The target is an FMN reductase from a plant metagenome, and the sequence used here may be a single domain of the protein. The site spans two helices and a β-strand on its surface.

Target sequence: MSTPTVALLIGSPRYPSRTVTLAEEIAASLSRKLPARMDFIAIKDSWRHLCQATARHELNPQGESLLRRIETADAVVLASPVYMGSYSGMLKHVLDLLDQYALRGKPALLCATGGSDRYGLVVEHQFMPLAGFFRCQVVPTPIYATEAHFRDYALSDPDLRLRIDRAAEEMARLLRCKP

Starting sequence of the 63-residue minibinder: SDEVREEARKIAEELAKENGADEAAVRIEVSPDGDYASVFIHLEKTVDGDSYPWDYMVVLKLR

All structures and binding effects described here are computed rather than measured, and may be mistaken. The starting design cannot be placed on the target with confidence. Every change is to the binder, and each variant is made from, and compared with, the running best.

Carrying N19V/S38Y/F40W, the binder is probably a much stronger binder than the starting design. A well-defined complex appears, in which binder Y38 rests against target A28 and hydrogen-bonds to target R32, while binder W40 lies against target E24 and F40. Binder V19 has no lasting contact. The larger side chains on the binder's second strand plausibly supply missing contact surface, although no change is tested alone. This variant becomes the running best.

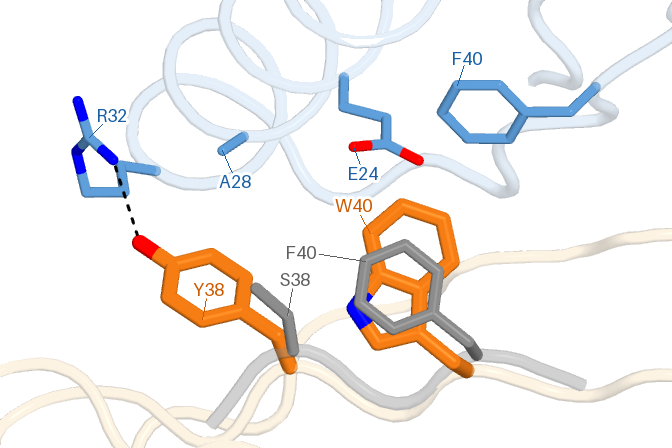
S38Y and F40W near target E24, A28, R32 and F40, with old side chains in gray, new ones in orange and target residues in blue. These views use one predicted model apiece and draw its polar contacts as dashes; only those that persist from model to model count as bonds in the text.

With E18G/Y52P/D55E introduced, the predicted affinity falls sharply. Glycine at 18 removes a salt bridge to target R37. Proline at 52 touches target S46, H49 and Q62 but lacks the tyrosine's hydrogen bonds to target R69 and the L66 backbone. Binder E55 keeps the backbone pairing with target F40, and a new hydrogen bond from binder D50 to target H49, involving backbone, apparently does not compensate.

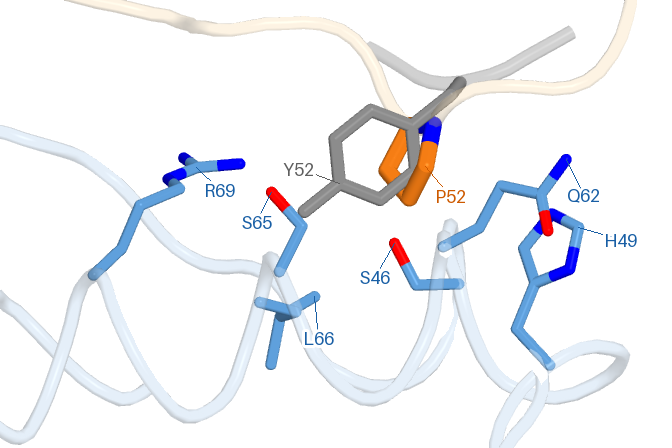
Y52P with target S46, H49, Q62, S65, L66 and R69.

The expected effect of Y38K/W54D on affinity is strongly detrimental. The complex can no longer be modelled reliably. In the running best, binder Y38 meets target R32 and binder W54 lies against target R69. Aromatic rings suit the flat guanidinium group and aliphatic stem of arginine, whereas lysine brings a like charge and aspartate offers little surface.

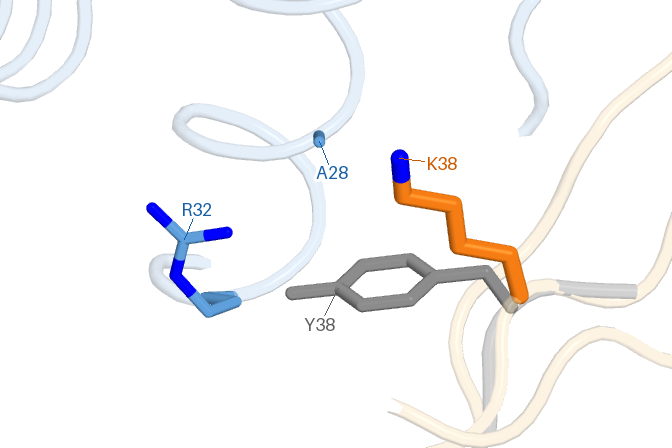
Y38K beside target A28 and R32.

If the binder undergoes L15Q/E18W/Y36G, its complex is predicted to form far less readily. No dependable pose remains. Binder L15 and E18, both in the first helix, had engaged target R37 through packing and charge respectively, and binder Y36 had leaned on target R32. Support for both arginines is probably weakened at once.

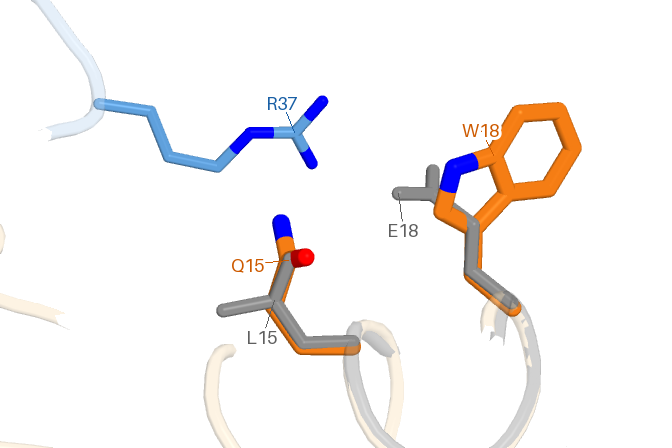
L15Q and E18W near target R37, overlaid on the pose of the running best.

Carrying D50Q/M57I/V58D, the design probably binds much more weakly than the running best. Its position on the target becomes uncertain. On the binder's third strand, D50 had formed a salt bridge with target R48, V58 had touched target R37, and M57 had packed against target A27 and M38 while pairing with the M38 backbone. Branched isoleucine may fit poorly in place of flexible methionine, and aspartate is a poor strand former.

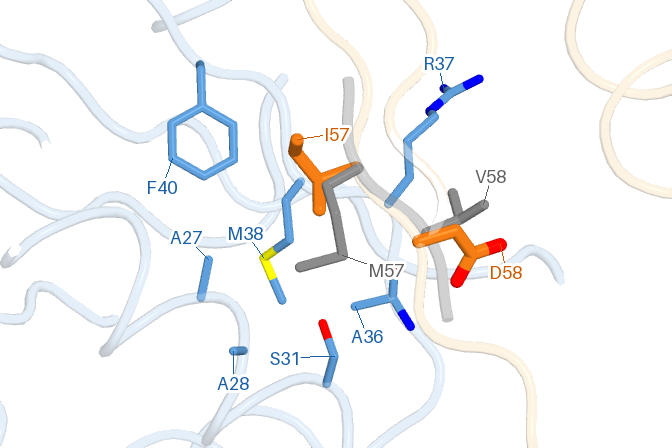
M57I and V58D, overlaid on the pose of the running best, with target A27, S31, A36, R37 and M38.

With Y38P/D50H/V58P introduced, the computed affinity drops steeply. The model again finds no reliable placement. The changes remove the side chains that met target R32, R48 and R37, respectively. Proline also lacks a backbone NH, so placing it in both the second and third strands may disrupt the binder's own sheet.

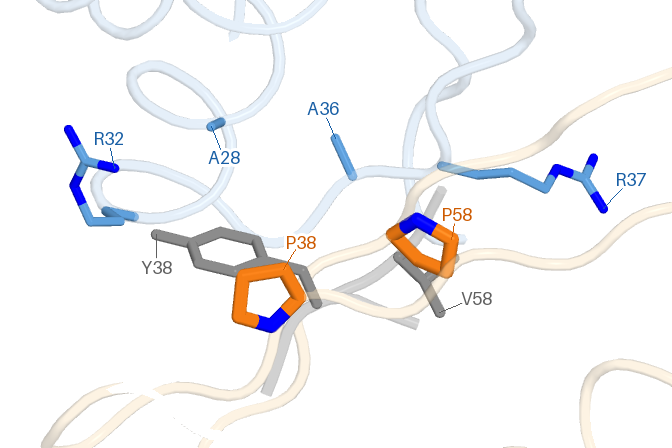
Y38P and V58P, overlaid on the pose of the running best, with target A28, R32, A36 and R37.

For S51F/D55T/V58T, the predicted effect on affinity is detrimental. Position 51 gives up a backbone-mediated hydrogen bond with target R48, and the phenylalanine only grazes target H49. Binder T58 trades packing on target R37 for a hydrogen bond to the target A36 backbone. Binder T55 keeps the pairing with target F40 and adds packing there, but the gains seem not to cover the losses.

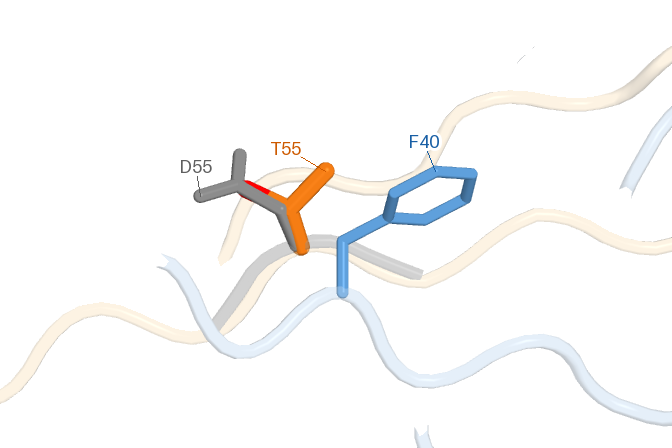
D55T next to target F40.

If the binder undergoes E18H/Y36Q/Y52F, the complex is expected to form less readily. Binder H18 does not sustain the salt bridge to target R37. Binder Q36 scarcely reaches target R32, and the neighboring binder Y38 loses its hydrogen bond to that arginine. Binder F52 packs against target H49, Q62 and L66, but has no hydroxyl for the tyrosine's hydrogen bonds. The loss of polar contacts across the site is a likely cause.

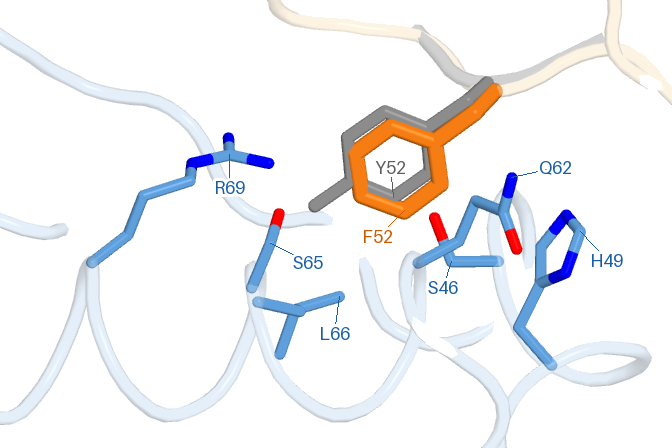
Y52F among target H49, Q62, S65, L66 and R69.

Carrying Y36G/M57H, the design is probably a far weaker binder than the running best. It has no trustworthy pose. Glycine strips away the ring that covered target R32, and histidine puts a rigid, polar group where methionine met the nonpolar target A27 and M38. Either could be responsible.

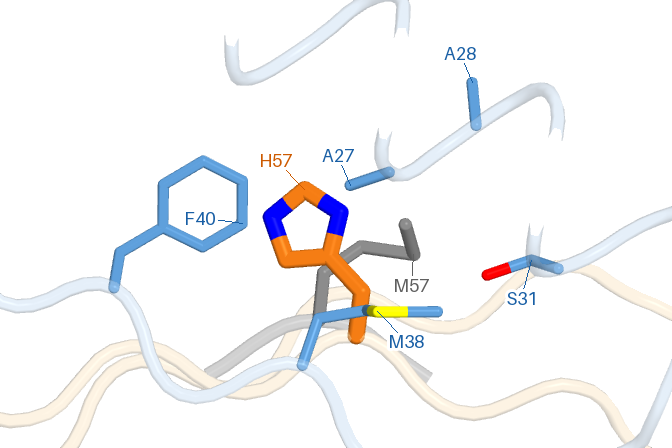
M57H with target A27, A28, S31, M38 and F40.

With D50L/P53L/D55G introduced, the modelled affinity falls. Binder L50 loses the salt bridge to target R48 and finds no stable substitute. Binder L53, like the proline before it, makes only marginal contact, now with target R69 alone. Binder G55 still pairs with the target F40 backbone, but glycine may make the strand more flexible and so costlier to order.

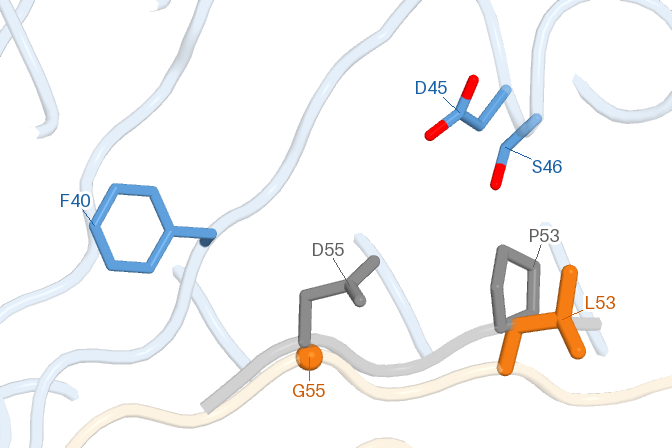
P53L and D55G near target F40, D45 and S46.

The computed effect of L15I/D55F/Y56F on affinity is severely detrimental. The binder no longer settles in a defined position. Binder L15 and Y56 had both packed against target R37, with Y56 also touching target D39. Those changes are conservative, so the bulky ring at 55, where the binder pairs with target F40, is a possible cause, though the contacts do not settle this.

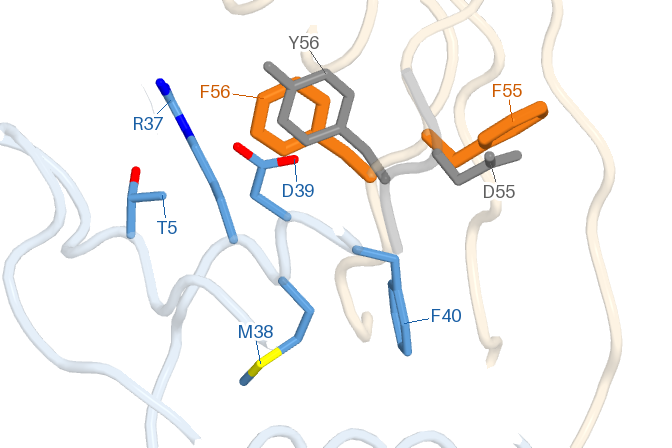
D55F and Y56F along target R37, M38, D39 and F40.

If the binder undergoes Y36K/D55E/Y56F, the complex should form much less readily, according to the prediction. Binder E55 keeps its pairing and packs against target F40, and binder F56 retains the contacts with target R37 and D39. The visible damage lies on the second strand, where binder K36 hardly contacts target R32 and binder Y38 loses its hold on both target A28 and R32. Repulsion between lysine and arginine is a plausible explanation.

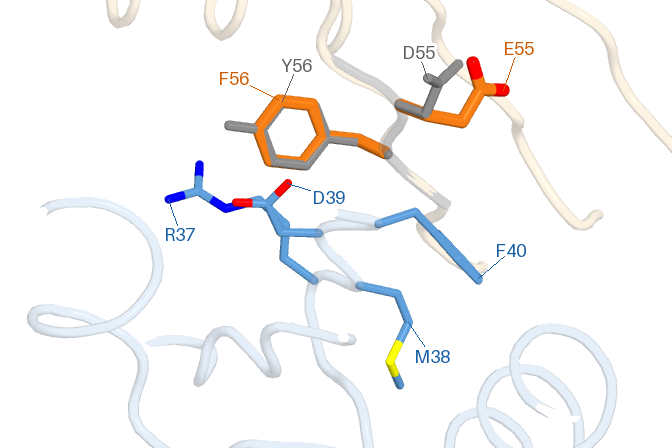
D55E and Y56F along target R37, M38, D39 and F40.

Carrying Y38Q/V47I/M57E, the design probably binds far more weakly than the running best. No convincing complex is obtained. Binder V47 had only brushed target Q62, so the other changes are likelier causes. Glutamine removes the ring over target A28, and glutamate brings a charge to the nonpolar patch at target A27 and M38.

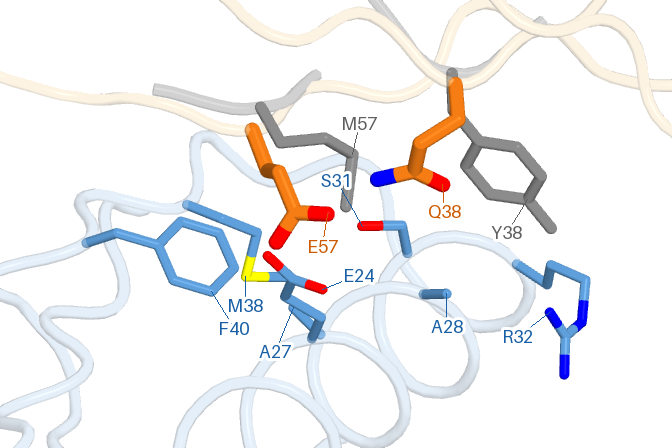
Y38Q and M57E, overlaid on the pose of the running best, with target A27, A28, R32 and M38.

With E18D/D55L/Y56G introduced, the predicted affinity declines greatly. The binding mode is left undefined. Aspartate at 18 keeps the charge but may be too short to reach target R37. Glycine at 56 removes the ring from target R37 and D39 and, next to the new leucine, may loosen the stretch that pairs with target F40.

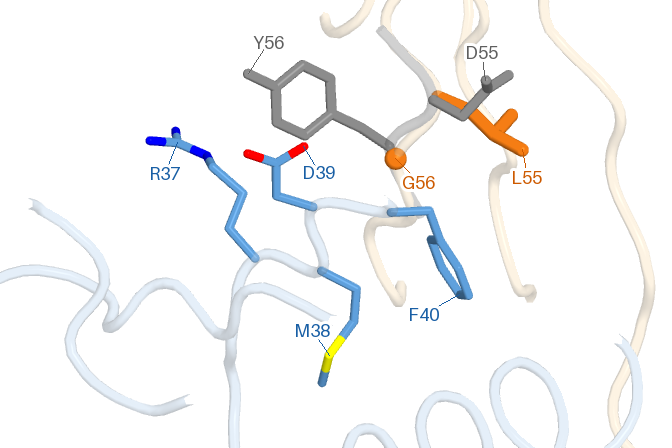
D55L and Y56G along target R37, M38, D39 and F40.

For Y36W/D50N/Y56F, the expected effect on affinity is beneficial. Binder W36 keeps the packing against target R32 with a larger ring. Binder N50 gives up the salt bridge to target R48 and lightly touches target Q62, so that bridge appears dispensable. Binder F56 packs against target D39 but no longer R37. Elsewhere, binder Y52 gains contact with target P61, binder M57 reaches target F40, and binder D55 is no longer close to the like-charged target D45.

The gain may reflect this slightly different seating and cannot be assigned to one change. Y56F evidently can be accommodated, which points to its companion changes in the earlier variants that carried it. This variant becomes the running best.

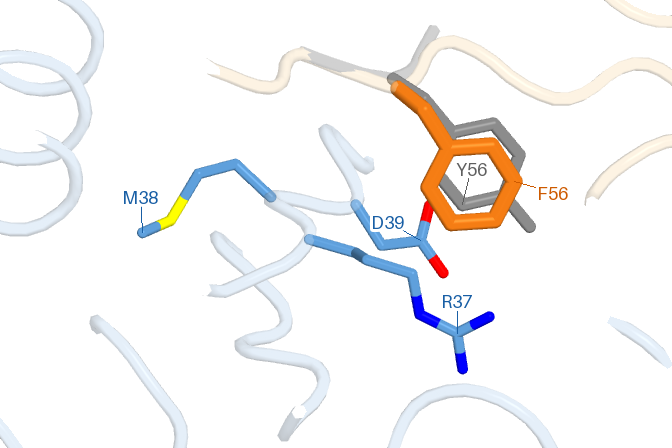
Y56F beside target R37, M38 and D39.

If the binder undergoes P53E/V59A, the complex is predicted to form more readily. Binder E53 keeps the proline's backbone hydrogen bond to target R69, and binder A59 packs against target S31 as valine did. Binder S51 gains a backbone-mediated hydrogen bond with target Q62. Replacing proline may relax the strand, and glutamate may suit the nearby arginine, but no salt bridge is seen and the contacts explain little of the gain. Both changes are kept.

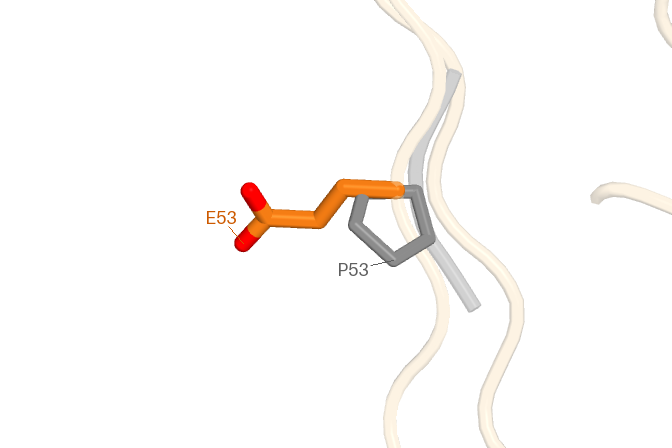
P53E, with no target residue close enough to be drawn.

The best design overall therefore carries N19V/Y36W/S38Y/F40W/D50N/P53E/Y56F/V59A. It has a confidently modelled interface and is predicted to bind far better than the starting design.

Final sequence: SDEVREEARKIAEELAKEVGADEAAVRIEVSPDGDWAYVWIHLEKTVDGNSYEWDFMVALKLR

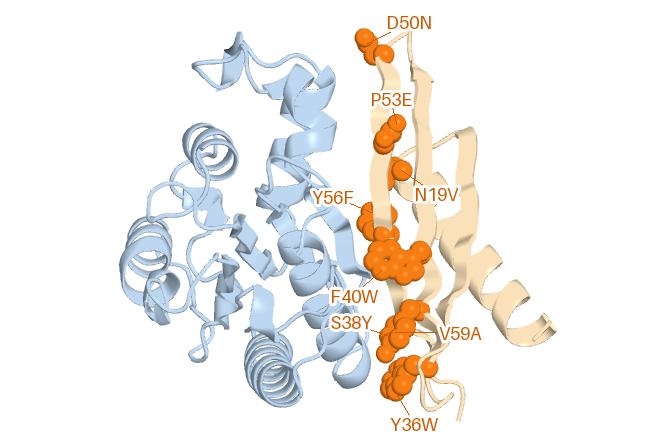
The final complex, with the target in pale blue, the binder in pale orange and side chains that differ from the start as orange spheres.

The predictions favor a binder that pairs a strand with the target backbone, through binder 55 to target F40 and binder 57 to target M38. Methionine at binder 57 suits the patch at target A27 and M38. Aromatic residues on the adjacent binder strand cover a target helix, with tryptophan at 36 and tyrosine at 38 against target R32, and tryptophan at 40 against target E24 and F40. Target R37 is best served by binder L15, V58 and the long acidic side chain of E18. Further binder rings, Y52, W54 and F56, lie against target P61/Q62/S65, R69 and D39, respectively, while binder 50, 53 and 59 accept asparagine, glutamate and alanine.

The predictions disfavor lysine near target R32, loss of the rings at binder 36 or 38, polar or branched replacements for binder M57, and new glycines or prolines in the binder strands. Every variant replacing binder D55 also ranks lower, although the backbone pairing survives wherever a pose is defined. Because changes are made in groups, these preferences are inferences from recurring patterns rather than effects of isolated residues.